Designing a Minibinder for a Sugar Kinase

A methionine lies on a strand of our target, a sugar kinase, with a lysine next door and hydrophobic side chains nearby. What should a 70-residue helical minibinder offer such a surface? All the structures and binding effects here are computed, and none is measured in a laboratory.

The target: MKFYVIGDVTVDHLYHLDQLPTPGSETAPSRSTMEPGGAGGTISVTLARLGHSVILAARVGDDPFAEYALGRVRGSGVSEAAIQRDPDHLTSTITVMQTPDGLRAMISDGAANRQLDPAKLKKKDVETSDALIISAYSLTEGPQREYSLKAIEAAKNAKKPVPVFIDLGTGAVNKAGTKLEQDVIGADYLMLNQHELLALTGTGSISTALAQLGAGGARRVIVKVGKMGSIVWTPDETELVDAVPPEGNVVDSTGAGDTFTAAFAHAALSGLPLARAARAANAAGALAATRFGAQSREITPGDLATVMTKK

The starting binder: DDRDRDRREEFQRLRRQLKEVYERLKNGDDPEDRREFKRLLFEIFINFGIDDDEMGRLFDEDLFWRFFRR

Backbone model:
Amino acid sequence: MKFYVIGDVTVDHLYHLDQLPTPGSETAPSRSTMEPGGAGGTISVTLARLGHSVILAARVGDDPFAEYALGRVRGSGVSEAAIQRDPDHLTSTITVMQTPDGLRAMISDGAANRQLDPAKLKKKDVETSDALIISAYSLTEGPQREYSLKAIEAAKNAKKPVPVFIDLGTGAVNKAGTKLEQDVIGADYLMLNQHELLALTGTGSISTALAQLGAGGARRVIVKVGKMGSIVWTPDETELVDAVPPEGNVVDSTGAGDTFTAAFAHAALSGLPLARAARAANAAGALAATRFGAQSREITPGDLATVMTKK
Amino acid sequence: DDRDRDRREEFQRLRRQLKEVYERLKNGDDPEDRREFKRLLFEIFINFGIDDDEMGRLFDEDLFWRFFRR
């Protein structure tokens, strides 16, 4: 299958700290790591490792971090034909500070990603793809928003319409709030977690949120619900799909949601029923969380084969 | 209002049914009880918003997950 992916490419810095720093202090981490990340990068790498042809549309700086951020994208054979270089903005970085008691603080800089130039969109590359996958953070603002909207329009207007998969993401809904609903409700597949669903719709329960999306024309909604697995919704039915326990311990859940999205699209386009696609996605997300770094666990067709064939 | 009272009464009824099924599961692992447990839990979850933390407060967490994930 051929996938067109729009989403961020980042360098992720994770610092494990006894406590968050205060003004005037100097805090040394107990552990620090740097990994390639970003929803665009992670979705693309996962799909390539599952045996698909992938075009990633993203923008990086003209700096040494660009090569690092793209390291696994290149190593996985993802096409860089739609990667842009920005002479004026840095490669995006995400800094995460985390304490043993679960406090988190983040510095997020979209940087070059937000400057993705819509004039460089080759609509034919979208129109000839088997699916378009968008991280909704790419829909929030700036030139990247315009690029993404043009890509969605190209997918819908193709002679053979291209299915659109949108993964919402907490950052997108925190930034755009309920205004984001109009941009994502027309997707063929909408994926998000429970918090994001409620924030997107401005509602107080999953059932109310799904009813509102259905009234607005949503076709398929997949709700990630943590330990309970995921919910698959269409206008005709709602089904809870049990989580698949990983072999091993959770080490780092970074990128598990993006891995979920890639595996879901893989399984759904293979012709599986939505519930079985969601089960494969649950398994992929759980496996991704057993390794440190968003893109570090290689998930192959073989890793998913048993889950995709069993009920 | 009457809708709020009706929702609270529905929640309490579902919660009682869930606890009854949970007690049966503690004493025997019947597949029909497992399905009913999942059904009641799902209905409460999607309509009333009980999350993982609230589940832990209502039930023994280790035993709960053994019955849910089957």
């Amino acid at each position: 299958m051929k996938f067109y992916v729009i989403g961020d490419v980042t360098v992720d810095h994770l610092y494990h700290l006894d406590q968050l720093p205060t003004p005037g202090s100097e805090t040394a981490p107990s552990r620090s790591t740097m990994e390639p990340g970003g929803a665009g990068g992670t979705i693309s790498v996962t799909l390539a490792r599952l045996g698909h042809s992938v075009i990633l549309a993203a923008r990086v700086g003209d700096d040494p971090f660009a090569e690092y951020a793209l390291g696994r994208v290149r190593g996985s054979g993802v096409s860089e034909a739609a990667i842009q270089r920005d002479p004026d903005h840095l490669t995006s970085t995400i800094t995460v500070m985390q304490t043993p008691d679960g406090l988190r603080a983040m510095i997020s800089d979209g940087a070059a990603n937000r400057q993705l130039d819509p004039a460089k969109l080759k609509k034919k590359d979208v129109e000839t793809s088997d699916a378009l996958i968008i991280s909704a953070y790419s829909l929030t603002e700036g030139p990247q928003r315009e690029y993404s909207l043009k890509a969605i329009e190209a997918a819908k207007n193709a002679k053979k319409p291209v299915p659109v998969f949108i993964d919402l993401g907490t950052g997108a809904v925190n930034k755009a709030g309920t205004k984001l609903e109009q941009d994502v409700i027309g997707a063929d597949y909408l994926m998000l977690n429970q918090h994001e669903l409620l924030a997107l719709t401005g509602t107080g329960s999953i059932s109310t949120a799904l009813a509102q999306l259905g009234a607005g024309g949503a076709r398929r909604v997949i709700v990630k619900v943590g330990k309970m697995g995921s919910i698959v919704w269409t206008p005709d039915e709602t089904e809870l799909v049990d989580a698949v326990p990983p072999e091993g311990n959770v080490v780092d859940s970074t990128g598990a949601g993006d891995t979920f999205t890639a595996a879901f699209a893989h399984a759904a386009l293979s012709g599986l029923p939505l519930a079985r696609a969601a089960r494969a996605a649950n398994a992929a997300g759980a496996l991704a969380a057993t390794r440190f770094g968003a893109q570090s666990r290689e998930i192959t067709p073989g890793d998913l084969a048993t889950v995709m064939t069993k009920k | 209002d009457d809708r709020d009272r009706d929702r609270r009464e529905e929640f309490q009824r579902l919660r009682r049914q869930l606890k009854e099924v949970y007690e049966r599961l503690k004493n025997g692992d019947d597949p029909e009880d497992r399905r009913e447990f999942k059904r009641l839990l799902f209905e409460i979850f999607i309509n009333f918003g009980i999350d993982d933390d609230e589940m832990g407060r209502l039930f023994d967490e280790d035993l709960f997950w053994r019955f849910f994930r089957r």

That methionine is Met228. Every residue we name above 70 is the target's, and the rest are the binder's. Each trial makes its swaps on the incumbent, the best design so far.

What happens with Phe45 to Leu and Gly56 to Asp, when Phe45 on helix 2 rests against Gln194, Ile206, Val225 and Met228, and Gly56 on helix 3 has no steady partner? Predicted affinity rises, and both swaps stay. Leu45 trades Gln194 for Ile231, Asp56 forms a salt bridge with Lys227, and Asp52 gains a hydrogen bond to that lysine's backbone. Either hydrophobic fit or charge pairing could be responsible.

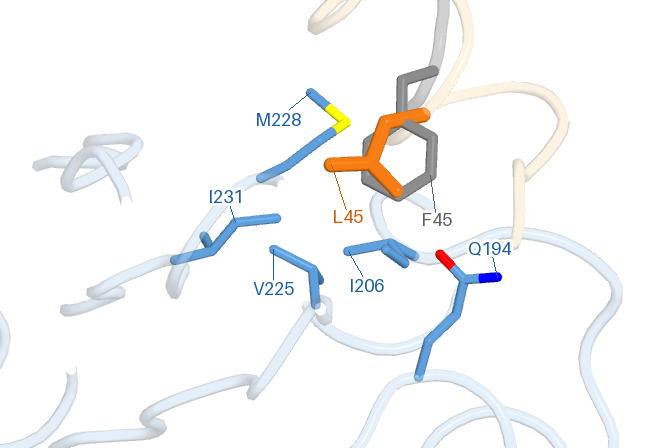
Phe45 to Leu, with the old side chain gray, the new one orange, and target Gln194, Ile206, Val225, Met228 and Ile231 blue. The close-ups each come from a single predicted structure, whose polar contacts are dashed; the text counts only contacts that most of the models share.

How about Arg7 to Gln, where helix 1 grazes Gly204 and Ser205, together with Asp56 to Trp at the Lys227 bridge? Predicted binding is about level, so the incumbent stands. Neither new residue holds a contact, but Trp65 and Phe68 settle against Met228, perhaps offsetting the lost bridge.

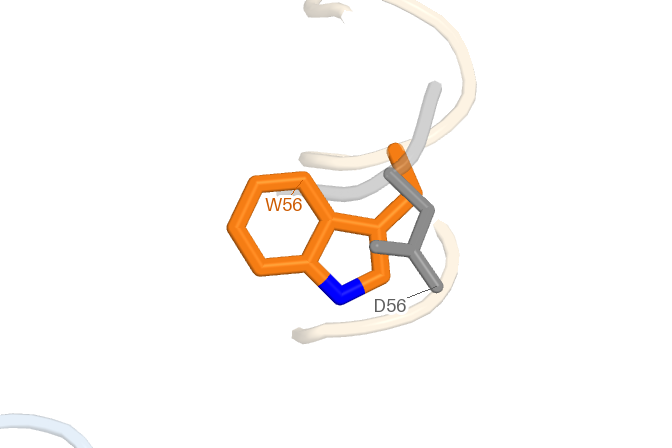
Asp56 to Trp, with the old binder laid onto the new pose and no target residue near enough to draw.

On helix 2, Lys38 pairs with Asp242, Leu41 leans on Met228, and Leu45 sits in the hydrophobic patch. What follows from Lys38 to Arg, Leu41 to Asp and Leu45 to Val? The design is expected to be a far weaker binder and is dropped. It cannot be placed reliably, so contacts explain nothing, though a carboxylate and a shorter side chain plausibly suit this oily surface poorly.

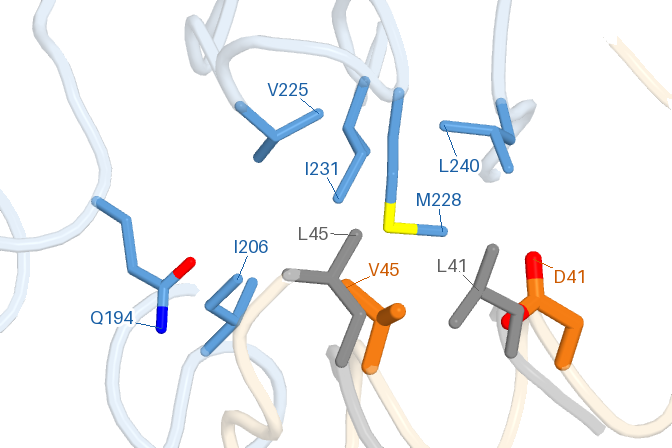
Leu45 to Val and Leu41 to Asp, with target residues including Ile206, Val225 and Met228.

Ile46 on helix 2 lies against Ile206 and Ser207, bonding backbone to backbone, while Gly49 in the following loop skims Gln194. What do Ile46 to Met and Gly49 to Asn bring? A predicted gain, and a new incumbent. Met46 keeps those hydrogen bonds and extends to Ile231 and Thr238, while Asn49 meets Leu198. Longer reach at either position may be what helps.

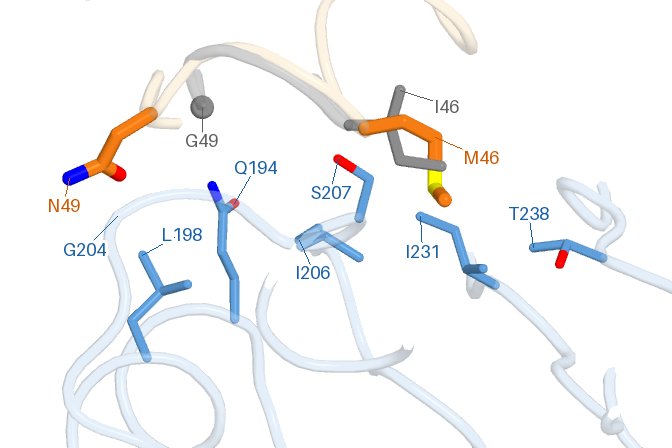
Ile46 to Met and Gly49 to Asn, with target residues including Leu198, Ile206, Ser207 and Thr238.

Met55 on helix 3 touches Met228, and Phe64 on helix 4 touches both Lys227 and Met228. Where do Met55 to Lys and Phe64 to Tyr take us? Predicted affinity hardly moves, and neither is kept. Lys55 still touches Met228 and hydrogen-bonds to Gln194, possibly balancing the looser contact of Tyr64.

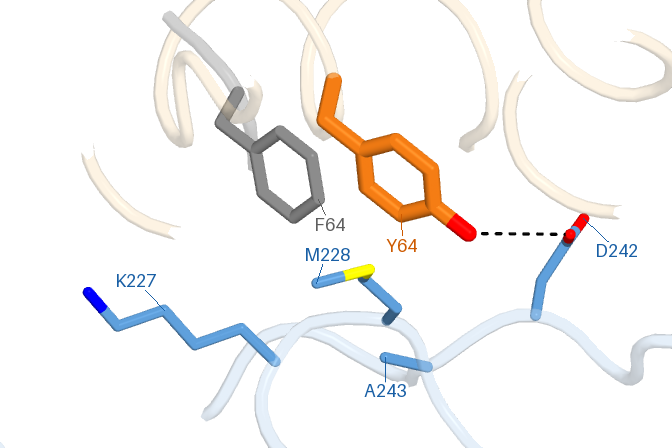
Phe64 to Tyr, with target Lys227, Met228, Asp242 and Ala243.

What about Lys38 to Val, Met46 to Tyr, Phe64 to Gln and Phe68 to Val together? Lys38 holds Leu240 and Asp242, Met46 lies along Ile206 and Ser207, Phe64 covers Lys227 and Met228, and Phe68 meets Asp242. The variant is predicted to bind more weakly and is set aside. Its pose shifts, the Asp242 bridge and the backbone bond to Ile206 disappear, and helix 4 loses packing. Any of these might contribute.

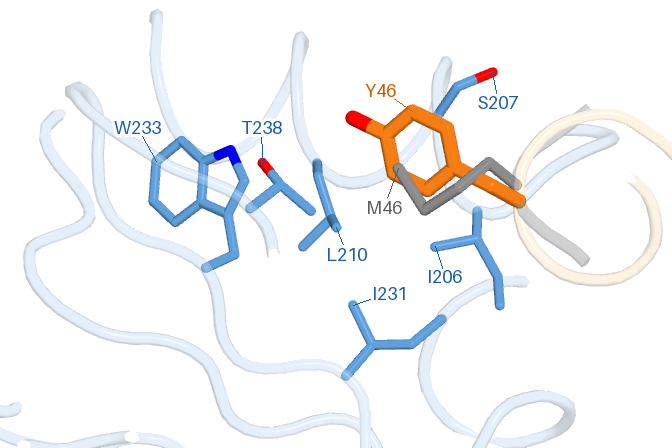
Met46 to Tyr, with target residues including Ile206, Ser207 and Thr238.

Lys38 bridges to Asp242, Asn47 hydrogen-bonds to Ser207, and Ile50 in the loop brushes Gln194. How do Lys38 to Asn, Asn47 to Gln and Ile50 to Asn fare? Predicted affinity falls, and the incumbent remains. All three new residues merely graze the target, so the missing bridge and hydrogen bond are likely causes.

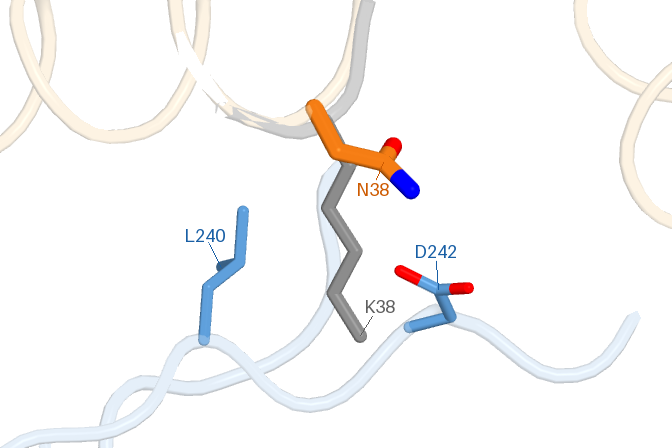
Lys38 to Asn, with target Leu240 and Asp242.

Now take Asp4 to Glu, Leu41 to Ile, Met55 to Leu and Arg69 to Trp. Asp4 has no steady partner, Leu41 touches Met228 and Leu240, Met55 touches Met228, and Arg69 on helix 4 reaches only Pro245. Which way does this go? The set is predicted to boost binding and carries forward. Trp69 spreads across Lys227, Met228, Asp242, Ala243 and Pro245, while Ile41 and Leu55 stay on Met228 and Glu4 remains free. The broad indole ring seems the likeliest contributor, though it is not tested alone.

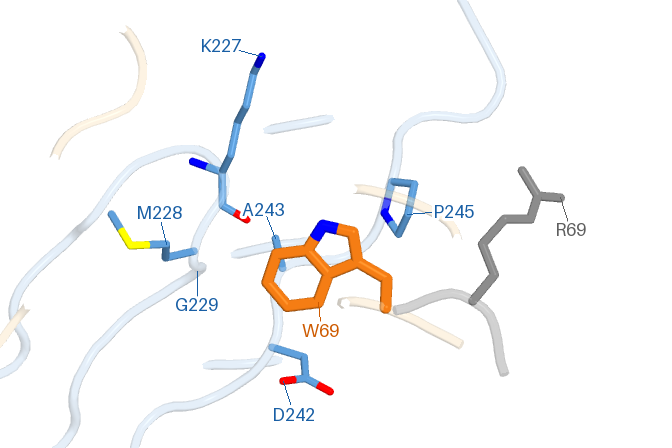
Arg69 to Trp, with the old binder laid onto the new pose and target residues including Lys227, Met228 and Pro245.

With Asn47 bonded to Ser207, Ile50 now against Met228, and Trp69 spread over its patch, what comes of Asn47 to Tyr, Ile50 to Trp and Trp69 to Gln? A large predicted loss, so we keep the incumbent. Tyr47 touches Ser207 without the hydrogen bond, Trp50 only skims Gln194, and Gln69 retains just Pro245. Lost packing and lost bonding probably share the blame.

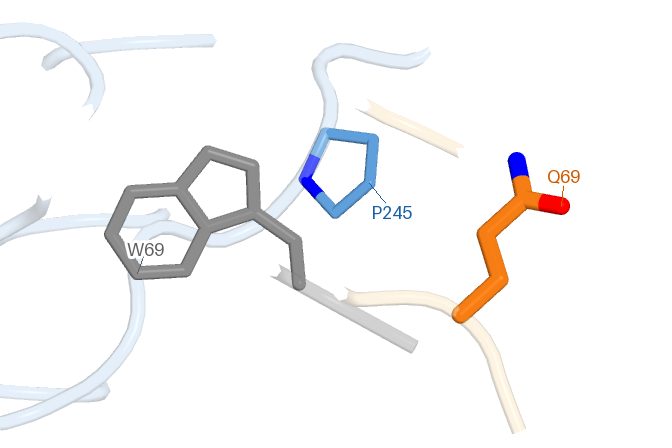
Trp69 to Gln beside target Pro245, with the old binder laid onto the new pose.

Ile50 and Phe68 both rest on Met228, so what do we expect from Ile50 to Val and Phe68 to Tyr? Predicted binding is essentially unchanged, and the incumbent holds. The backbone of Val50 bonds to Gln194, and Tyr68 bonds to the backbone of Met228. These additions may simply offset contacts lost elsewhere, including that of Trp69 with Ala243.

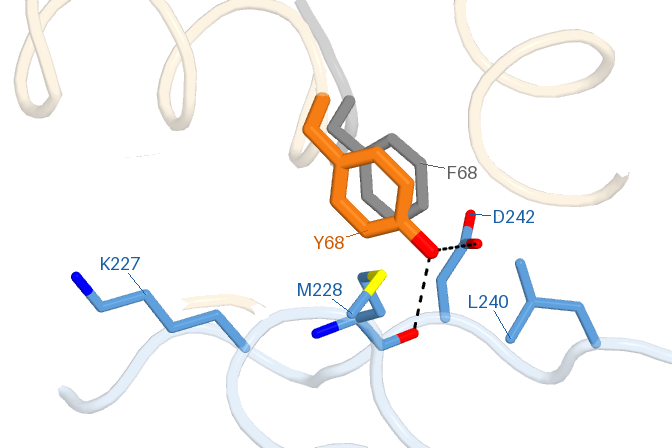
Phe68 to Tyr, with target Lys227, Met228, Leu240 and Asp242.

Lys38 pairs with Asp242, while Asp52 on helix 3 nestles against Gly226 and Lys227 and bonds to the latter's backbone. What do Lys38 to Glu and Asp52 to Ser do? They are predicted to diminish binding sharply and are discarded. The bridge vanishes, Ser52 bonds to the backbone of Val225 instead, and Leu45 loses much of its packing. Repulsion between Glu38 and Asp242 may be part of the cost.

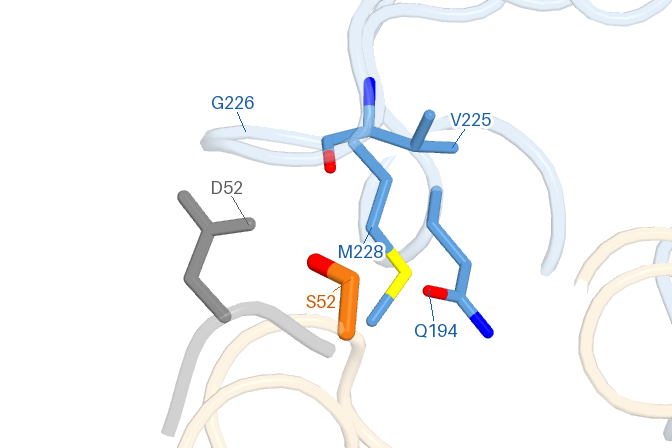
Asp52 to Ser, with the old binder laid onto the new pose and target Gln194, Val225, Gly226 and Met228.

Suppose Phe68 to Tyr comes with Asn47 to His and Asp51 to Thr. Phe68 rests on Met228, Asn47 bonds to Ser207, and Asp51 in the loop just brushes Met228. What then? This design is predicted to bind more tightly and becomes the incumbent. His47 preserves the Ser207 bond, Thr51 makes only glancing contact, Asn49 bonds to Gln194, and Tyr68 bonds to both Asp242 and the backbone of Met228. Since the same tyrosine brings no predicted gain alongside Val50, the benefit may depend on its companions.

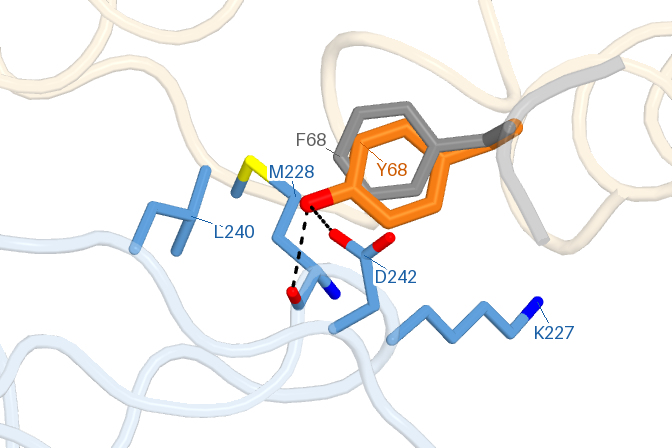
Phe68 to Tyr in this trial, with target Lys227, Met228, Leu240 and Asp242.

Phe42 on helix 2 lies against Thr238 and Leu240, and Phe64 by now has no steady contact. How do Phe42 to Tyr and Phe64 to Leu turn out? Predicted affinity falls steeply, and both are rejected. Tyr42 keeps Leu240, but both it and Met46 lose Thr238, while Leu64 stays off the target. The added hydroxyl may fit poorly, though such modest contact changes hardly explain so large a drop.

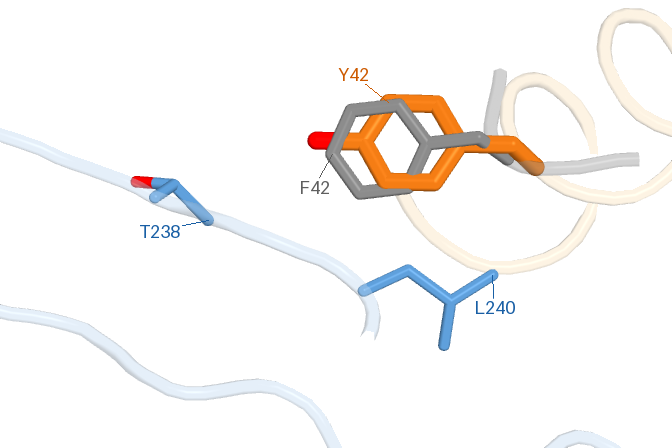
Phe42 to Tyr, with target Thr238 and Leu240.

What of Lys38 to Asn, Asn49 to Ser and Asp52 to Trp, given that Lys38 engages Asp242, Asn49 meets Gln194 and Leu198, and Asp52 holds Lys227? The result is expected to be a much weaker binder and is not kept. No dependable pose emerges, so we can only suspect lost polar contacts or crowding by the tryptophan.

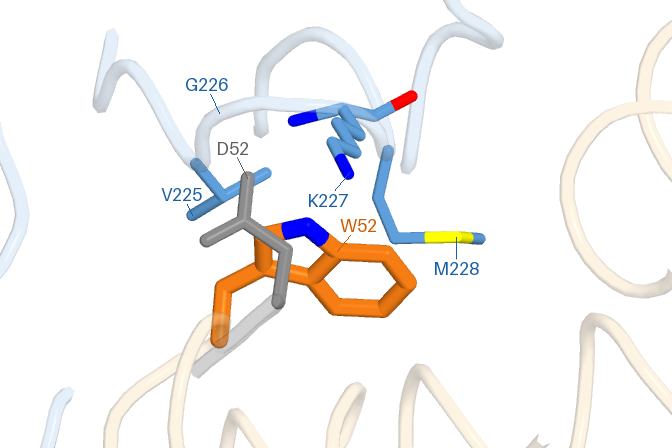
Asp52 to Trp, with target Val225, Gly226, Lys227 and Met228.

The best design overall is therefore the incumbent from the twelfth trial. It carries Glu4, Ile41, Leu45, Met46, His47, Asn49, Thr51, Leu55, Asp56, Tyr68 and Trp69, has a confidently modelled interface, and is predicted to bind far more tightly than the start.

Its sequence: DDRERDRREEFQRLRRQLKEVYERLKNGDDPEDRREFKRLIFEILMHFNITDDELDRLFDEDLFWRFYWR

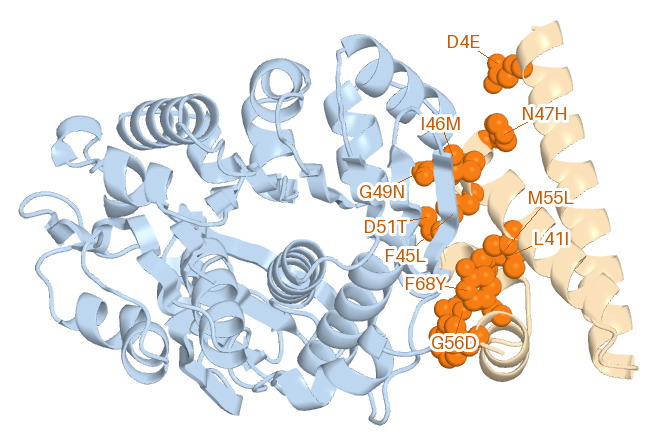
The final complex, with the target pale blue, the binder pale orange, and side chains that differ from the start as orange spheres.

So what does this target want? The predictions favor a hydrophobic center, with Ile41, Leu45 and Leu55 around Met228, Phe42 on Thr238 and Leu240, and Met46 lying along Ile206 and Ser207 with its backbone bonded to theirs. Around that center they favor complementary polar groups: Lys38 for Asp242, the acids Asp52, Asp56 and Glu61 for Lys227, histidine or asparagine at 47 for Ser207, and Asn49 for Gln194. On helix 4 they favor broad aromatics at 65, 68 and 69, covering Lys227 and Met228 and reaching to Pro245.

Because every trial combines swaps, the cautions are inferences. Each design that replaces Lys38 is predicted to bind more weakly, and the large predicted losses also counsel against an acid at 41, a hydroxyl on the ring at 42, a smaller residue than Leu45 or Trp69, and giving up Asp52.